# Tuning an antibody against a bacterial nucleoid-associated protein

The target is HY723_00270, a nucleoid-associated protein from a Chloroflexota bacterium. The binding site combines a glycine-rich loop with neighbouring strands and helices that carry many acidic side chains. The binder is an antibody Fv, numbered sequentially along each chain.

Target sequence: MGMNRDMMARLQQMQERALKAQADLAEQVVEGTAGGGAVAIAITGGLAVKWLKIDAEVVDPGDVEMLEDLVTAALNEALQKVQELQTQQIAGLAGQFGLNLPR

Starting design: VH: EVKLLESGPGLVAPSESLSITCTISGFSITDYRVSWIRQPPGKGLEWLGVILTNGFTSFNSLFKSRLSITRDNSKSQVFLEMDSLQTDDTAMYYCAKTETGGGMDYWGQGTSVTVSS VL: EIVMTQSPKFMSTSIGDRVNITCKATQNIHNFLTWYQQKPGQSPQALIFLASKRFTGVPARFTGSGSGTDFTLTINNVKSEDLADYFCLQLFQTQTTFGSGTKLEIK

Computed backbone of the complex, before any changes:
């Protein structure tokens, strides 16, 4: 039937766009920092760590807690940026298919 | 000798865009971060954003939707753009060298921007 | 967002006095606290970094103390050229924030 074929074509298009959006997200890189840049971490939208950089001046064997807090803060910032990318991607897909998602 | 010099339009009409250039000498903008800060008349300092040594940017969440920071490494210049200006965007605008762990250690003299009809 | 609260907002003092300006953070920022001085009509100038270290050229009468959430800038033997606004800055997070400021006047 023509309506069934048109529906299947739209579903295939939607699936293809979703797969591309997922692949694009996995390639996007965000950076989180802490301590005025003393710690920086880069992660992908797919949650893979690209790199971690630590300034030697914040590495103090007598104060490991400070380094732990800096790394935690940098990672949390990077993760927040990933969440923002994921939200933007979902909104973009919804717009392409004529959906308005609640915020 | 480290120097930063802001150059902007002075007067901007409401709803228009702002573009300010920070011209830098005495350090490489690929080695140190550059921040943008503003100060409304008679008020405190507001951090706007930063461009990192690798060119990635981060912005104050209050201004994020209206801000863009870019650079031209060959000209040693950093650019601030802000959209949809209103009268409460009237301020002195500064660029500053940002030191790891130390904050903004060298500031430009600032450029005054007035948003008025 | 880490909020930095300064006190007092305004202080009037005499030459030779000792002045304390405080800055309080809403969460632990360890020692990632910088103090600035802004003289009338000038850009801010950095005084103290990492809570207690003086920038090059800053007179020894300026000292910083504290860690965690409570910080103090002390000005010993106040001079007429110390007439300025003073700001703290946290840089533990990239979303860096200034304190509200303290205006110091000299009697």
């Amino acid at each position: 039937m023509g309506m069934n074929r048109d529906m299947m074509a739209r579903l295939q298009q939607m699936q293809e766009r979703a797969l591309k959006a997922q692949a694009d997200l996995a390639e996007q890189v965000v950076e989180g920092t802490a301590g005025g840049g003393a710690v920086a971490i880069a992660i992908t939208g797919g949650l893979a760590v690209k790199w971690l950089k630590i300034d030697a001046e914040v590495v103090d064997p007598g104060d490991v807690e400070m380094l732990e807090d800096l790394v935690t803060a940098a990672l949390n910032e990077a993760l927040q940026k990933v969440q923002e990318l994921q939200t933007q991607q979902i909104a973009g897909l919804a717009g392409q298919f004529g959906l308005n998602l609640p915020r | 000798e480290v120097k930063l010099l802001e150059s902007g339009p002075g007067l901007v009409a409401p709803s228009e865009s702002l573009s300010i250039t920070c011209t830098i000498s005495g350090f490489s903008i690929t080695d140190y971060r550059v921040s943008w800060i503003r100060q409304p008349p008679g008020k405190g300092l507001e951090w706007l954003g930063v461009i990192l040594t690798n060119g990635f940017t981060s912005f104050n969440s209050l201004f994020k939707s209206r801000l863009s920071i870019t650079r031209d490494n060959s000209k040693s210049q950093v650019f601030l753009e802000m959209d949809s200006l209103q009268t409460d965007d009237t301020a002195m605008y500064y660029c500053a060298k940002t030191e790891t762990g130390g904050g903004m250690d060298y500031w430009g003299q600032g450029t005054s921007v007035t948003v008025s009809s | 967002e880490i909020v930095m609260t300064q006190s007092p907002k305004f202080m009037s003092t005499s030459i030779g006095d000792r002045v304390n300006i405080t800055c309080k953070a809403t969460q632990n920022i360890h020692n990632f606290l910088t103090w600035y001085q802004q003289k009338p009509g000038q850009s801010p100038q950095a005084l103290i970094f990492l809570a207690s270290k003086r920038f090059t050229g800053v007179p020894a009468r300026f000292t910083g103390s504290g860690s965690g959430t409570d910080f103090t800038l002390t000005i010993n033997n106040v001079k007429s050229e110390d007439l300025a606004d003073y700001f703290c800055l946290q840089l533990f997070q990239t979303q860096t924030t200034f304190g509200s400021g303290t205006k110091l006047e000299i009697k």

All structures and binding effects here come from computation rather than measurement. Each step changes the best design so far, called the reference, and is compared with it.

## Light-chain F32L/L91I

Light-chain Phe32, in CDR-L1, rests against target Gly35, Met66 and Leu70. Leu91, in CDR-L3, touches target Gly36 and forms backbone hydrogen bonds with Gly35 and Gly36. Could F32L/L91I boost binding?

No, it is predicted to reduce binding. The complex cannot be modelled reliably, so contacts offer no explanation, and neither substitution can be singled out.

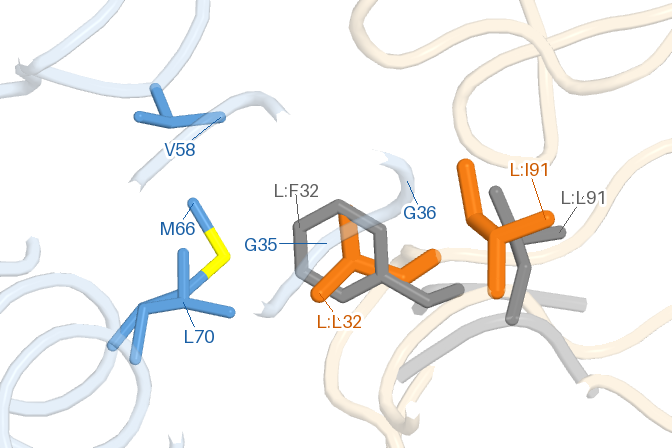
Light-chain F32L/L91I near target Gly35, Gly36, Met66 and Leu70, with old side chains gray, new ones orange and target residues blue. Here and below, any dashes link polar atoms that lie close in one sampled model; the description keeps to bonds found in a majority of the models.

## Heavy-chain N54T/G101A

Heavy-chain Asn54, in CDR-H2, hydrogen-bonds to target Glu31, while Gly101, in CDR-H3, only grazes target Gly35 and Gly36. Does N54T/G101A make a better, worse or equivalent binder?

A better one, by prediction, and it becomes the reference. Thr54 keeps the Glu31 bond, and Ala101 adds a backbone bond to Gly36. Elsewhere, heavy-chain Ser58 gains bonds to target Glu77 and Lys81, and light-chain Lys53 forms a salt bridge with target Glu57. Alanine may steady the loop, though its effect is not isolated.

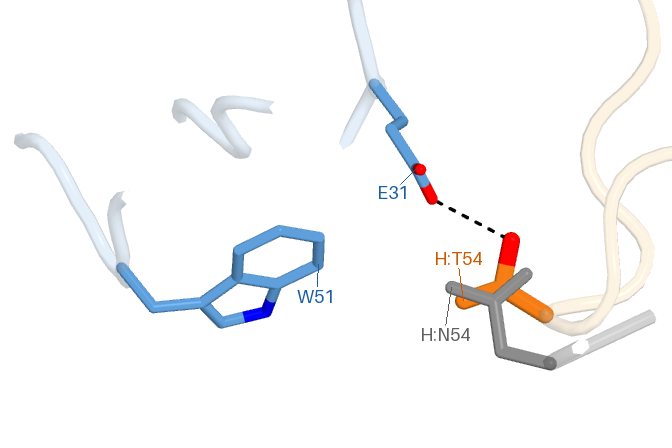
Heavy-chain N54T with target Glu31 and Trp51.

## Heavy-chain T100S

Heavy-chain Thr100, in CDR-H3, leans on target Ala38. After T100S, does the antibody bind more or less avidly?

Far less avidly, the prediction suggests. Ser100 hydrogen-bonds to target Asp55 and the Ala38 backbone, but contacts with target Val30, Lys81 and Glu57 are lost elsewhere. Threonine's methyl group may provide a fit that new polar bonds cannot replace.

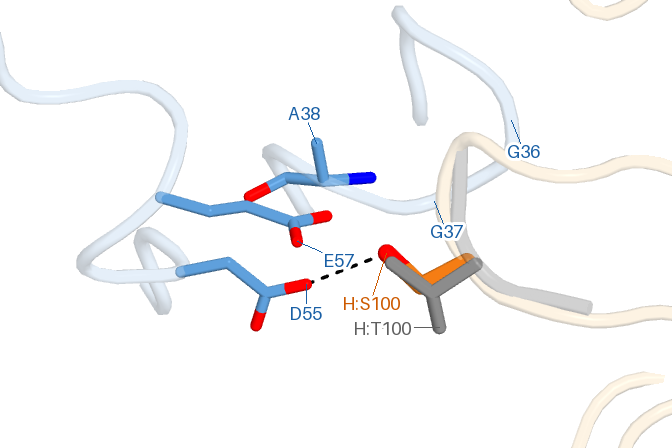
Heavy-chain T100S with target Ala38, Asp55 and Glu57.

## Light-chain F32W

In the reference, light-chain Phe32 nestles among target Gly35, Val58, Met66 and Leu70. Could F32W strengthen binding?

No, predicted binding falls sharply. Trp32 reaches target Ala38 but leaves Met66, and heavy-chain Ala101 loses its bond to target Gly36. The larger ring probably shifts the surrounding interface.

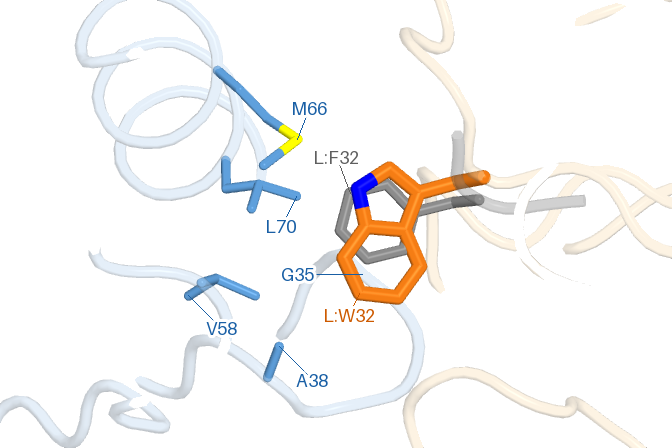
Light-chain F32W with target Gly35, Ala38, Val58, Met66 and Leu70.

## Heavy-chain L52I/S58D

In CDR-H2, heavy-chain Leu52 lies against target Glu31, and Ser58 hydrogen-bonds to target Glu77 and Lys81. Is L52I/S58D better, worse or equivalent?

About equivalent in the prediction, so the reference stays. Ile52 still touches Glu31. Asp58 forms a salt bridge with Lys81 but sits near the negative Glu77, and heavy-chain Thr57 loses its backbone bond to Lys81. The gains and costs may cancel.

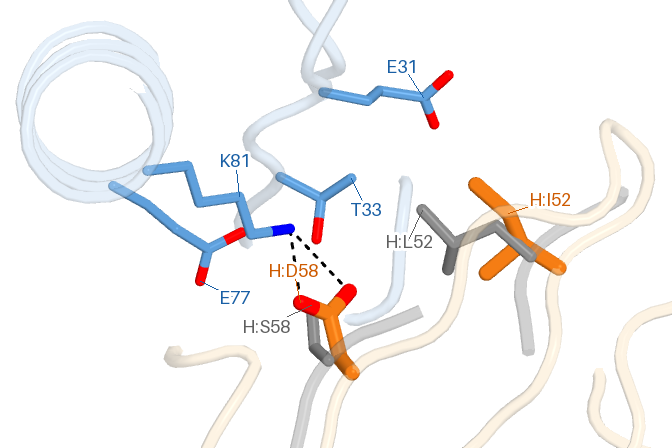
Heavy-chain L52I/S58D with target Glu31, Glu77 and Lys81.

## Light-chain L91M/F92Y

Light-chain Leu91 bonds through its backbone to target Gly35 and Gly36. Its neighbour Phe92 does so to Gly35 while covering target Asp69, Leu70 and Ala73. After L91M/F92Y, is binding tighter or weaker?

Weaker, as modelled. Met91 loses the Gly35 bond. Tyr92 keeps its own and adds one to the Asp69 backbone, but its packing shrinks to Leu70. The added hydroxyl may suit this helix poorly, although either substitution could be responsible.

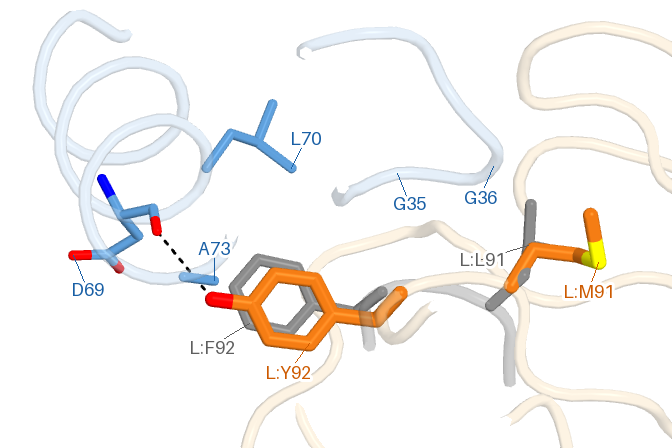
Light-chain L91M/F92Y with target Gly35, Gly36, Asp69, Leu70 and Ala73.

## Light-chain K53T/F92M

Light-chain Lys53, in CDR-L2, pairs with target Glu57, and Phe92 lies across target Asp69, Leu70 and Ala73. Could K53T/F92M boost binding?

No, binding is expected to weaken. Thr53 makes no lasting contact, and Met92 no longer reaches Ala73. The lost charge pair and the reduced helix coverage are both plausible causes.

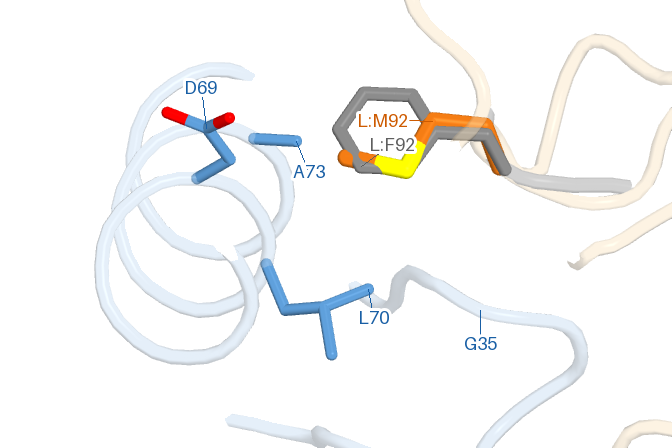
Light-chain F92M with target Gly35, Asp69, Leu70 and Ala73.

## Light-chain F32I

The ring of light-chain Phe32 spans target Gly35, Val58, Met66 and Leu70. Does F32I give a better, worse or equivalent binder?

A much worse one, by prediction. Ile32 keeps Gly35 and Met66 but misses Val58 and Leu70. Together with the tryptophan result, this suggests that the patch needs phenylalanine's size and shape as well as its hydrophobicity.

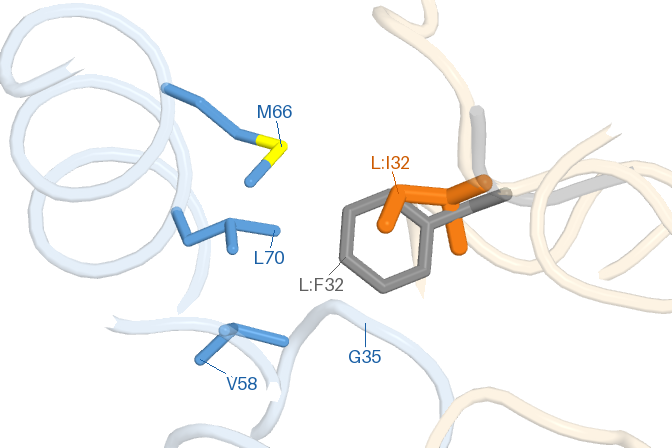
Light-chain F32I with target Gly35, Val58, Met66 and Leu70.

## Light-chain F32Y/L91P

Light-chain Phe32 occupies that same hydrophobic patch, while the Leu91 backbone holds target Gly35 and Gly36. After F32Y/L91P, does the antibody bind more or less avidly?

Much less avidly, the computation indicates. No dependable bound structure emerges to show why. Tyrosine could push a hydroxyl into nonpolar surroundings, and proline removes a backbone NH, but these explanations remain guesses.

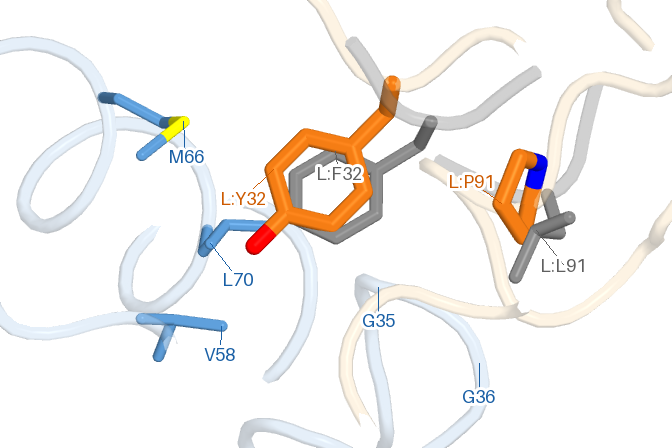
Light-chain F32Y/L91P with target Gly35, Gly36, Val58, Met66 and Leu70.

## Heavy-chain T98L

Heavy-chain Thr98, in CDR-H3, has no persistent contact with the target. Could T98L strengthen binding?

Yes, predicted binding improves, and this becomes the reference. Leu98 makes no lasting contact either, but heavy-chain Ala101 gains a backbone bond to target Gly35, while light-chain Leu91 loses its packing against target Gly36. The benefit is probably indirect, perhaps through the shape of CDR-H3.

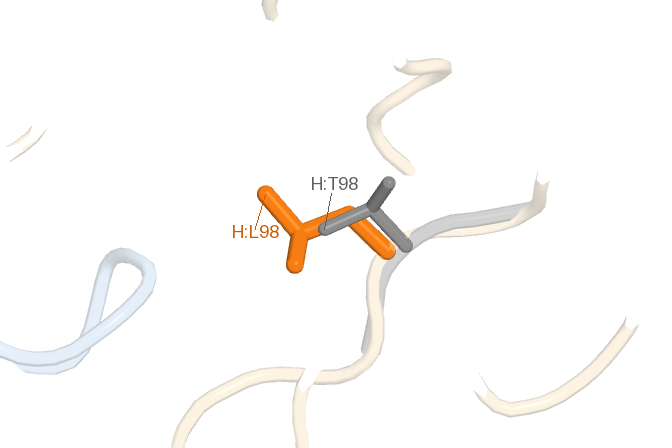
Heavy-chain T98L, with no target residue close enough to show.

## Heavy-chain E99Y and light-chain N28Y

Heavy-chain Glu99, in CDR-H3, just brushes target Gly36, and light-chain Asn28, in CDR-L1, skims target Asp69. Is E99Y/N28Y better, worse or equivalent?

Worse, as computed. Tyr99 remains at the fringe of Gly36, and Tyr28 finds no stable partner. Neither ring adds real contact, but the interface does not clearly explain the decline.

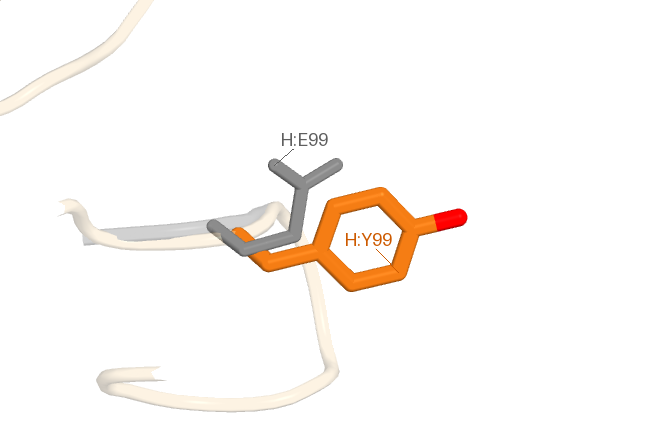
Heavy-chain E99Y, with no target residue near enough to draw.

## Heavy-chain S58D and light-chain L91I

Heavy-chain Ser58 hydrogen-bonds to target Glu77 and Lys81. Light-chain Leu91 now holds target Gly35 and Gly36 through its backbone alone. After S58D/L91I, is binding tighter or weaker?

Tighter, by prediction, and both substitutions join the reference. Ile91 keeps the backbone bonds and also presses against those glycines. Asp58 again pairs with Lys81 while sitting near Glu77.

Isoleucine branches close to the backbone, which may help it fit a loop that lacks side chains. Still, each substitution has appeared in an earlier pair that brought no gain, and neither is tested alone, so the credit cannot be divided.

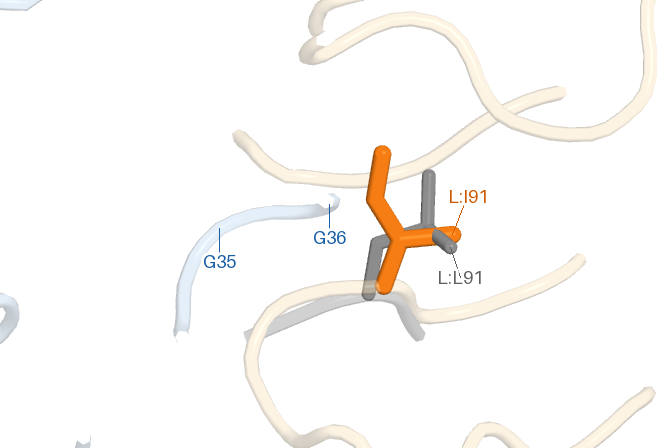
Light-chain L91I with target Gly35 and Gly36.

## Light-chain T94N

Light-chain Thr94, in CDR-L3, hydrogen-bonds to the side chain and backbone of target Thr33, and also bonds to and rests against target Glu77. Could T94N boost binding?

No, it is predicted to reduce binding. Asn94 preserves these contacts except for the bond to the Thr33 backbone. Threonine's compact hydroxyl seems better placed for that than the longer amide.

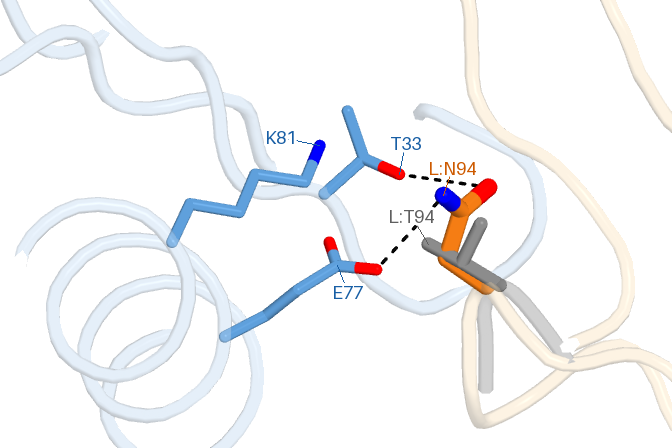
Light-chain T94N with target Thr33, Glu77 and Lys81.

## Light-chain I91H

Light-chain Ile91 both touches and hydrogen-bonds to target Gly35 and Gly36. Does I91H make a better, worse or equivalent binder?

A worse one, as modelled. His91 retains only the Gly36 backbone bond, and heavy-chain Ala101 loses its bond to that glycine. A polar ring probably fits this close approach less well than a branched aliphatic side chain.

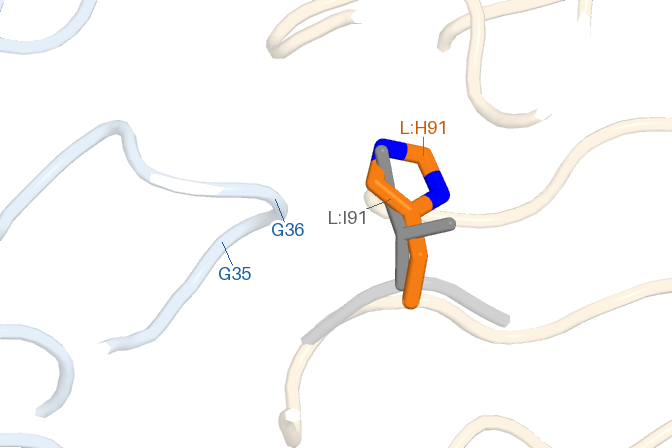
Light-chain I91H with target Gly35 and Gly36.

## Heavy-chain L52P/D58Y

Heavy-chain Leu52 contacts target Glu31, and Asp58 pairs with target Lys81 beside Glu77. After L52P/D58Y, does the antibody bind more or less avidly?

Less avidly, the prediction suggests. Tyr58 hydrogen-bonds to Glu77 and the Glu31 backbone but gives up the salt bridge. Neither Pro52 nor heavy-chain Phe56 now lies against Glu31. Either loss could outweigh the new bonds.

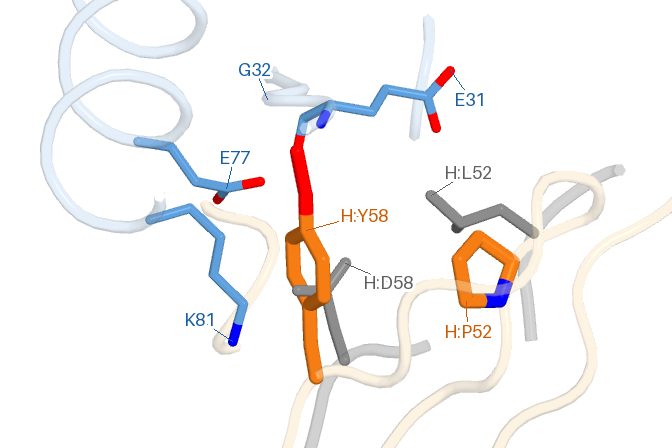
Heavy-chain L52P/D58Y with target Glu31, Gly32, Glu77 and Lys81.

## The resulting design

The best design carries heavy-chain N54T/S58D/T98L/G101A and light-chain L91I. It is predicted to bind far better than the start, and its interface is modelled with confidence.

Final design: VH: EVKLLESGPGLVAPSESLSITCTISGFSITDYRVSWIRQPPGKGLEWLGVILTTGFTDFNSLFKSRLSITRDNSKSQVFLEMDSLQTDDTAMYYCAKLETAGGMDYWGQGTSVTVSS VL: EIVMTQSPKFMSTSIGDRVNITCKATQNIHNFLTWYQQKPGQSPQALIFLASKRFTGVPARFTGSGSGTDFTLTINNVKSEDLADYFCLQIFQTQTTFGSGTKLEIK

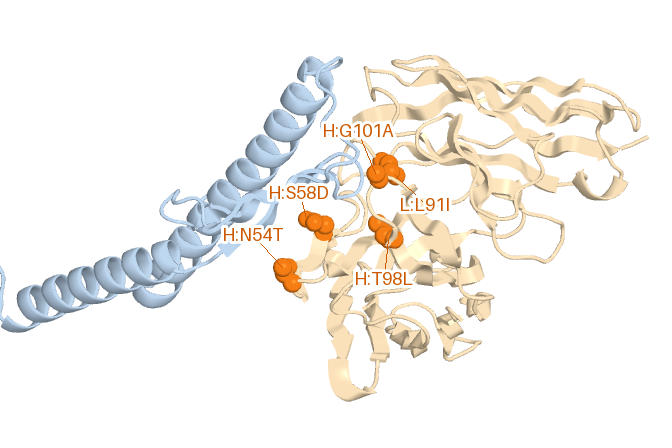
The final complex, with the target pale blue, the binder pale orange and side chains changed from the start as orange spheres.

## What this target wants

The predictions favor a close backbone fit to target Gly35 and Gly36, supplied by light-chain Ile91 and Phe92 and heavy-chain Ala101. A branched aliphatic residue suits light-chain position 91. In heavy-chain CDR-H3, threonine at 100 does far better than serine, and leucine at 98 appears to help indirectly.

On the target's hydrophobic surface, they favor phenylalanine at light-chain 32 and 92. The evidence is strongest at 32, where tryptophan and isoleucine each cause a large predicted loss. Position 92 is changed only in paired substitutions.

Around this core, the favored design uses short hydroxyl side chains, with heavy-chain Thr54 meeting target Glu31 and light-chain Thr94 meeting target Thr33 and Glu77. Heavy-chain Leu52 and Phe56 cover the strand at Glu31. Complementary charges link heavy-chain Asp58 to target Lys81, heavy-chain Lys64 to target Glu84, and light-chain Lys53 to target Glu57.

The predictions discourage resizing light-chain Phe32, placing histidine at light-chain 91, and trading established packing for a new hydrogen bond. Steps that introduce prolines or peripheral tyrosines also fare worse, although those substitutions are never tested singly.